User: The target is a DUF3906 family protein from Bacillales.

Target sequence: MSKQEELFLYRVQVKEETKGTMYIVVLAPSDEKAFAFAEQELERHMIVTPKVKEWLLLEKRRVHSGSGYVIDPTETE

Starting antibody Fv, numbered sequentially along each chain: VH: EVQLQQSGAEVVRSGASVKLSCTASGFTLKYATVHWVKQRPEKGLEWIGWIFKDSAPDYVPKFQGKATMTADTSSNTAYLQLSSLTSEDTAVYYCNAYFFVSRKFLDYWGQGTLVTVSA VL: DIVMTQSQKFMSTSVGDRVSITCKASQNEDMIVAWYQQKPGQSPKLMIYSNSIRHTGVPDRFTGSGSGTDFTLTISNMQSEDLADYFCQQRWSDPFTFGAGTKLELK

The two are predicted to dock like this:
Amino acid sequence: MSKQEELFLYRVQVKEETKGTMYIVVLAPSDEKAFAFAEQELERHMIVTPKVKEWLLLEKRRVHSGSGYVIDPTETE
Amino acid sequence: EVQLQQSGAEVVRSGASVKLSCTASGFTLKYATVHWVKQRPEKGLEWIGWIFKDSAPDYVPKFQGKATMTADTSSNTAYLQLSSLTSEDTAVYYCNAYFFVSRKFLDYWGQGTLVTVSA
Amino acid sequence: DIVMTQSQKFMSTSVGDRVSITCKASQNEDMIVAWYQQKPGQSPKLMIYSNSIRHTGVPDRFTGSGSGTDFTLTISNMQSEDLADYFCQQRWSDPFTFGAGTKLELK
């Protein structure tokens, strides 16, 4: 039996030159993979190649039944 | 100047607890994953776990129940508490902050805190 | 847990040599490997992350490579300041396990 890949739920903030601030949620086994996957998701989202000013990790949680977090757009950081 | 400053060496008796601190200056811990690493000369480096912000930490199974990690982002400080100390807990303990910026990871280590457990 | 094996505990070398330190993972998938340098009385210093990317300030004589289960830290034109312990670490799956280390010594 193959081992199930252990995953974490990541939320990252990206500041892109033309689109401004966006938030990307990915599942990944490590921080390194999370930012690689987030870059891939951003590239799929944008018609042109993204010009990223900044990446920030905002949330990281182990995946299990009931894992999640609230994204409240009215909250200040 | 960027640094992680760890609390000073501890000599503690078997069965007691100790709480170590790790304070960042020149950057904020709220965007960094903080790792704790144990080092004994003949056992090498052992990863204890990680904490992100003041959220629930994640522990290596061996350290579940032994280690308790917390963080206070307002004081920019992470903590490692070790409980029910035995001679096996005598080691240097490092904190490490790891975070992504400008398409590369940055990696900072504290200077280490020696914990010595006496009988 | 993924076991990282550094089969050589000690390596003898001379200034100017090309040195290769190896690390073998117990699992063969999408490995993410880091390499650390540690000198006596100091904390570990990240040299290579994500298999082959040099950390900021690391000289280009340090090269990370590898595929499958086999990973290598290569030091070209070894310098006296490169004498240290070197540890690999897998960063693919919790827990992020370390190799036992390889100590570089002068011949």

All structures and outcomes here are model predictions, with no experimental testing behind them.

What happens with VL R91S as the first candidate?

Reply: It is less likely to bind, by the model. In the starting design, R91 in CDR-L3 lies against the target's helical E32 and forms a salt bridge with it. Serine has neither the reach nor the charge for that, and no reliable pose emerges. R91 stays.

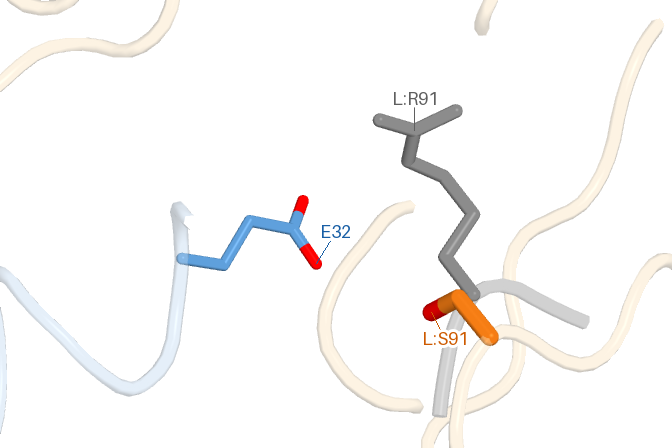
VL R91S near target E32, with the old side chain in gray, the new one in orange and target residues in blue. These views use one predicted model apiece and draw its polar contacts as dashes; only those that persist from model to model count as bonds in the text.

User: What about VH K53F?

Reply: The modelled interface deteriorates. From CDR-H2, the lysine hydrogen-bonds to the backbone of target L58 and pairs with E59 on the same strand. Phenylalanine can supply neither polar interaction and finds no lasting contact, so the lysine is kept.

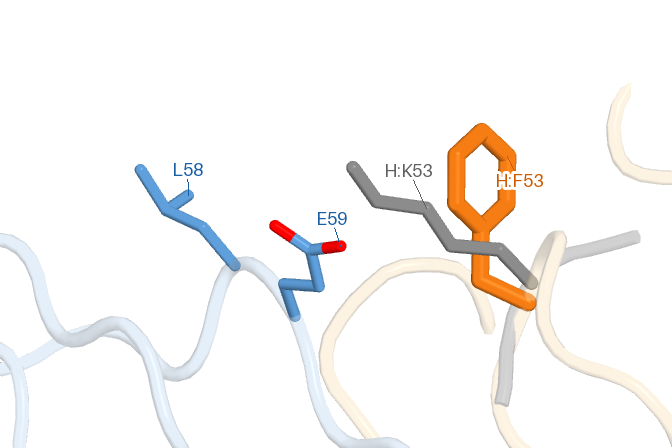
VH K53F with target L58 and E59.

User: And VH Y31L?

Reply: This replacement is predicted to destabilize the complex. The CDR-H1 tyrosine rests on target L56 and L58, whereas leucine only grazes L56. Being hydrophobic seems insufficient here without the ring's breadth, and Y31 remains.

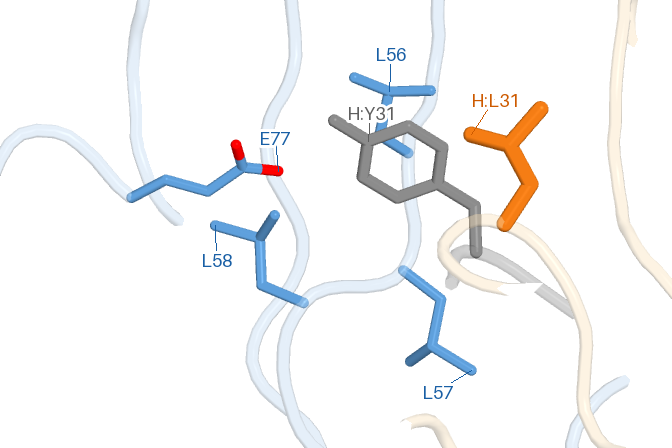
VH Y31L with target L56, L57, L58 and E77.

User: How does VH F52V fare?

Reply: It is much less likely to bind, by the model. F52 in CDR-H2 spans the target strand from L57 through K60. With valine the complex has no dependable pose, probably because so small a side chain cannot cover that stretch. F52 is retained.

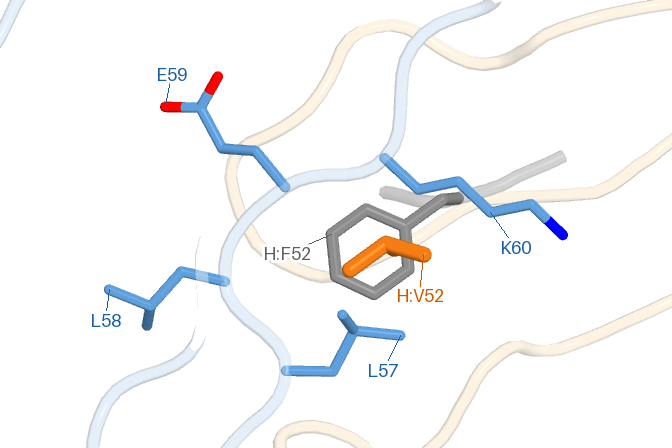
VH F52V with target L57 through K60.

User: What does VH Y98R do?

Reply: The modelled interface deteriorates sharply. Y98 in CDR-H3 both leans on target E32 and hydrogen-bonds to it. Arginine might seem a natural partner for glutamate, but it leaves the binding pose uncertain. The ring's shape may matter, or a second positive charge may fit poorly where VL R91 already engages E32. The tyrosine stays.

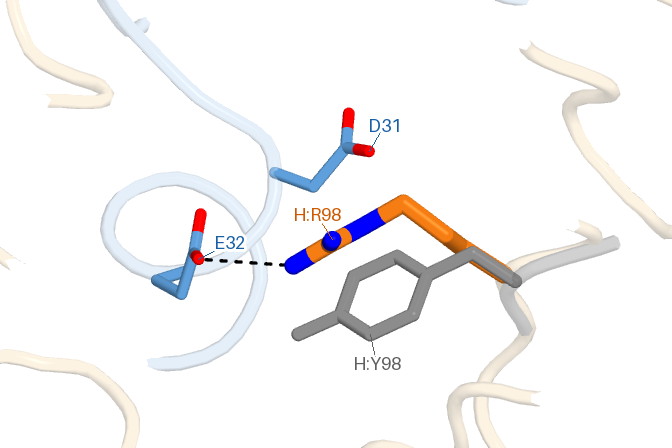
VH Y98R with target D31 and E32.

User: What about VL R91Q?

Reply: Glutamine is predicted to destabilize the complex greatly. It is longer than serine and can donate hydrogen bonds, but it cannot reproduce arginine's salt bridge to target E32, and again no trustworthy pose appears. The starting sequence is still the working design.

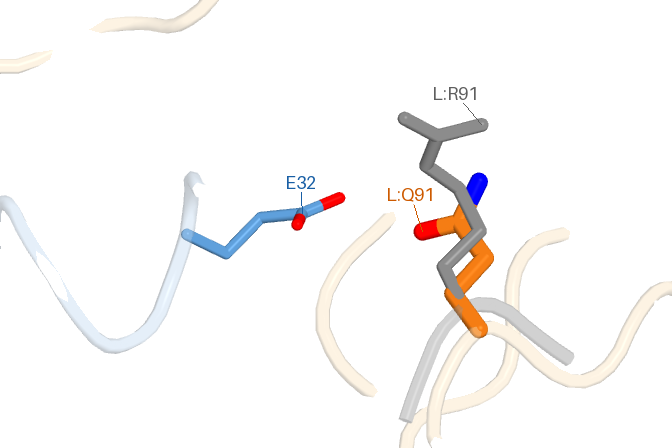
VL R91Q with target E32.

User: And VH F100Y?

Reply: The modelled interface improves. The CDR-H3 phenylalanine sits against target F35 in the helix and W55 in a strand. Tyrosine keeps both contacts, and also touches and hydrogen-bonds to target E39. Its hydroxyl probably suits this polar rim of an aromatic patch. Elsewhere, VH R103 settles against E39, and the VL R91 backbone gains a hydrogen bond to target S30. Y100 enters the working design.

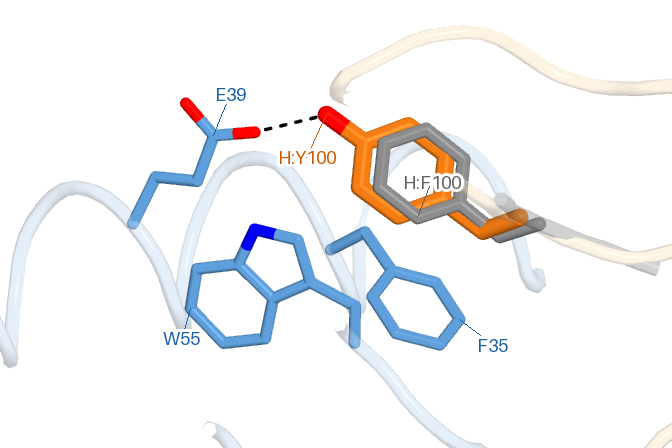
VH F100Y with target F35, E39 and W55.

User: What if that position then takes VH Y100L?

Reply: That candidate is less likely to bind than the working design, by the model. Leucine still meets target F35 and W55 and adds L57, but gives up both the packing and the hydrogen bond at E39. VH F52 also loses touch with L57, and VH R103 no longer nestles against E39. The site appears to prefer a ring with a polar tip, so Y100 is kept.

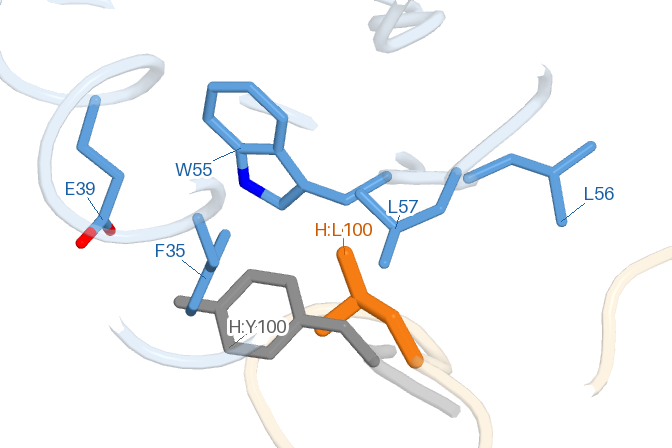
VH Y100L with target F35, E39, W55, L56 and L57.

User: How about VL D94E?

Reply: The modelled interface is essentially unchanged. Either acid at this CDR-L3 position forms a salt bridge with target R62. The longer glutamate also reaches target F8 but approaches the negatively charged E6, and those effects may cancel. D94 remains.

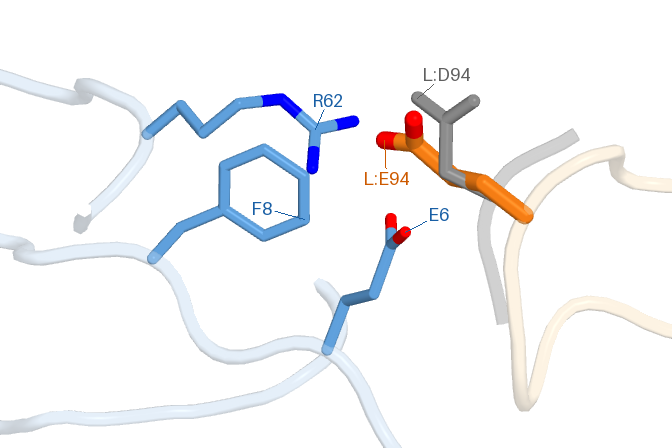
VL D94E with target E6, F8 and R62.

User: And VL N28D?

Reply: It is about as likely to bind, by the model. Neither residue at this CDR-L1 position holds a consistent contact with the target, so the added charge has no evident partner. The replacement is not adopted.

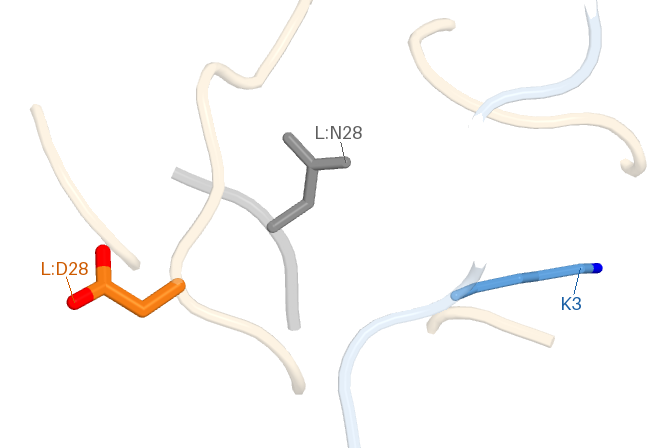
VL N28D with target K3.

User: What comes of VL S93T?

Reply: It is predicted to stabilize the complex. The CDR-L3 serine merely brushes target E6, while threonine lies against K3 and E5 and hydrogen-bonds to the E6 backbone. Its extra methyl group may help seat the target's N-terminal loop. VL Q27 also gains contact with target S2 and a hydrogen bond to the K3 backbone, and VH T33 gains one to target K60. T93 is carried forward.

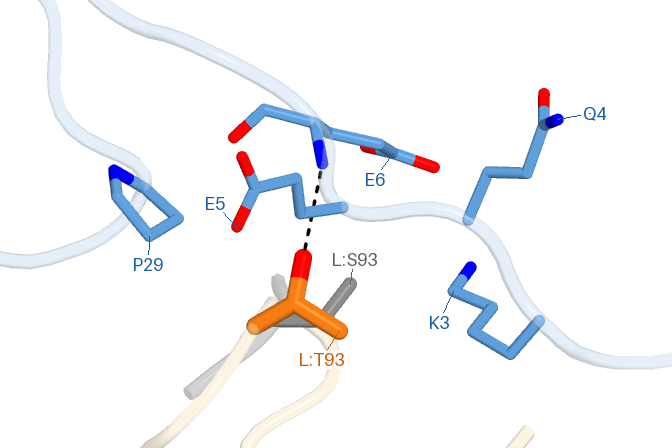
VL S93T with target K3 through E6 and P29.

User: What about VH F105Y?

Reply: The modelled interface deteriorates severely. F105 in CDR-H3 covers target D31, E32 and F35. Tyrosine hydrogen-bonds to the backbone of D31 and E32, but of that packing only the E32 contact survives. VL W92 shifts from target K3 to K33, and VL Q27 lets go of S2 and K3. Unlike at VH 100, a hydroxyl here seems to displace a well-seated ring. F105 stays.

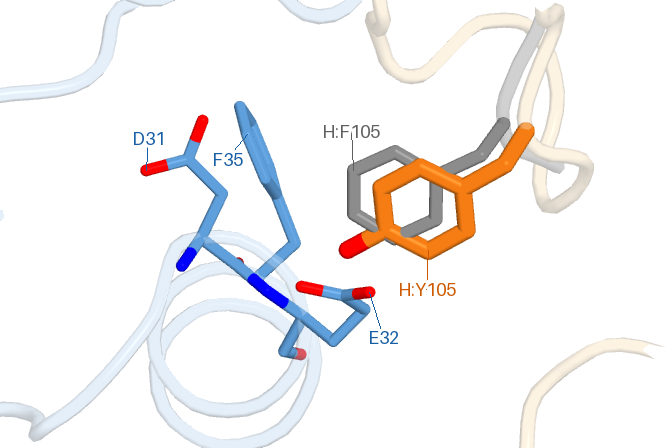
VH F105Y with target D31, E32 and F35.

User: And VL R91T?

Reply: This candidate is far less likely to bind, by the model. Threonine hydrogen-bonds to target E32, as VL S50 now does too, but the salt bridge, the packing on E32 and the backbone bond to target S30 disappear. VL Q27 and W92 also release the target's N-terminal loop. Together with serine and glutamine, this suggests that neutral hydrogen bonding cannot stand in for a long, positive side chain. R91 is retained.

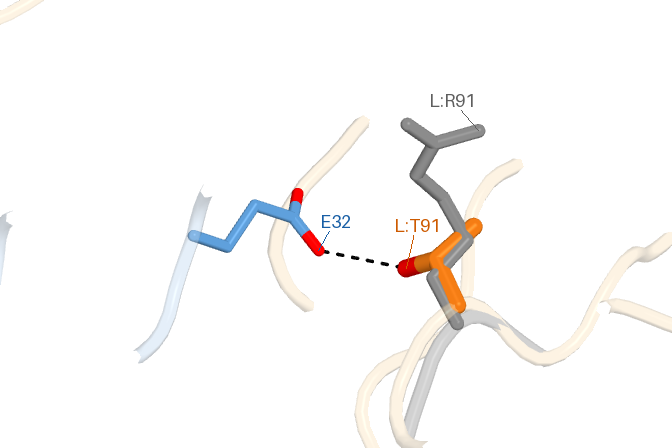
VL R91T with target E32.

User: How does VH P57T turn out?

Reply: The modelled interface improves, though the contacts do not show why. The CDR-H2 proline has no persistent target contact, threonine only skims target R62, and the salt bridge from VL D94 to R62 is lost. Removing proline might let the loop relax, but that is conjecture. T57 joins the working design.

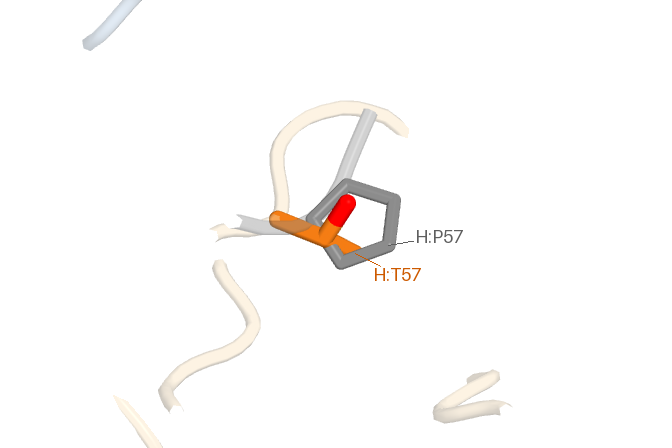
Close-up of VH P57T, with no target residue near enough to be drawn.

User: What about VH L106M?

Reply: Predicted stability stays about level. Neither hydrophobic side chain at this CDR-H3 position engages the target consistently, and VL F96 loses its contact with target S30 at no apparent cost. L106 is left in place.

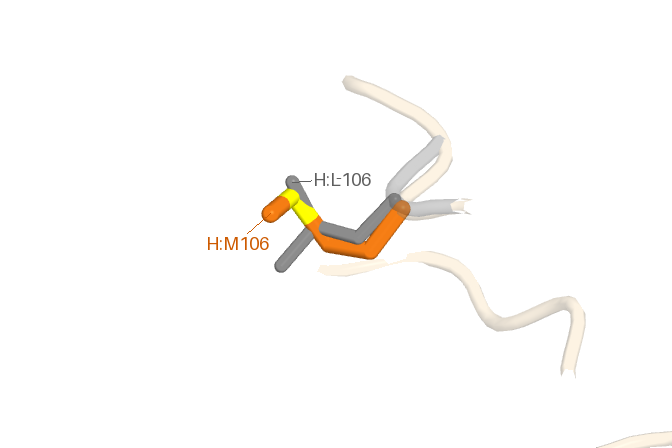
Close-up of VH L106M, with no target residue near enough to be drawn.

User: And VH S102G?

Reply: It is neither more nor less likely to bind, by the model. The CDR-H3 serine lightly touches target K53, and glycine is just as marginal against target E39 and W55. VH R103 loses its salt bridge and packing with E39, perhaps offset by new contacts from VH D58 to target F8 and VH Y98 to target D31. S102 stays.

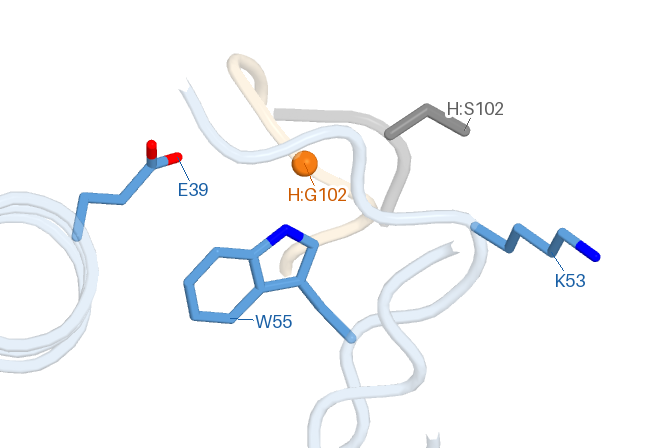
VH S102G with target E39, K53 and W55.

User: Which design comes out best overall?

Reply: The one combining VH F100Y, VL S93T and VH P57T. By the model, it is far more likely to bind than the starting design, and its interface is predicted with confidence.

Final sequence: VH: EVQLQQSGAEVVRSGASVKLSCTASGFTLKYATVHWVKQRPEKGLEWIGWIFKDSATDYVPKFQGKATMTADTSSNTAYLQLSSLTSEDTAVYYCNAYFYVSRKFLDYWGQGTLVTVSA VL: DIVMTQSQKFMSTSVGDRVSITCKASQNEDMIVAWYQQKPGQSPKLMIYSNSIRHTGVPDRFTGSGSGTDFTLTISNMQSEDLADYFCQQRWTDPFTFGAGTKLELK

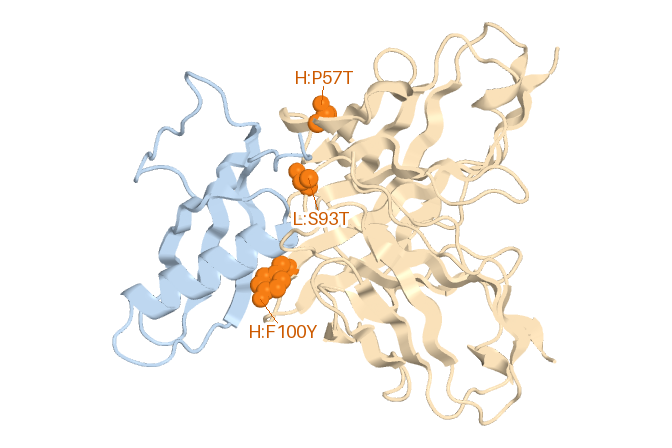
The whole final complex, with the target in pale blue, the binder in pale orange and side chains that differ from the start as orange spheres.

User: So what does this target want from a binder?

Reply: The predictions favor a close fit around the target's helix. Its E32 is best met by arginine at VL 91 and tyrosine at VH 98. The D31, E32 and F35 surface prefers phenylalanine at VH 105, while the patch of F35, W55 and E39 prefers tyrosine at VH 100, where a hydroxyl can reach the acid.

Along the target's L56 to K60 strand, the predictions favor broad aromatic rings at VH 31 and 52, with lysine at VH 53 bonding to the backbone. Threonine at VL 93 suits the target's N-terminal loop, and threonine is also preferred at VH 57, for unclear reasons. VL 28 and 94 and VH 102 and 106 tolerate the modest replacements tried, without gain.

The changes to avoid are trading those rings for smaller aliphatic side chains, making VL 91 neutral, and putting phenylalanine at VH 53, arginine at VH 98 or tyrosine at VH 105. In these models, an added hydrogen bond helps when the existing packing survives it.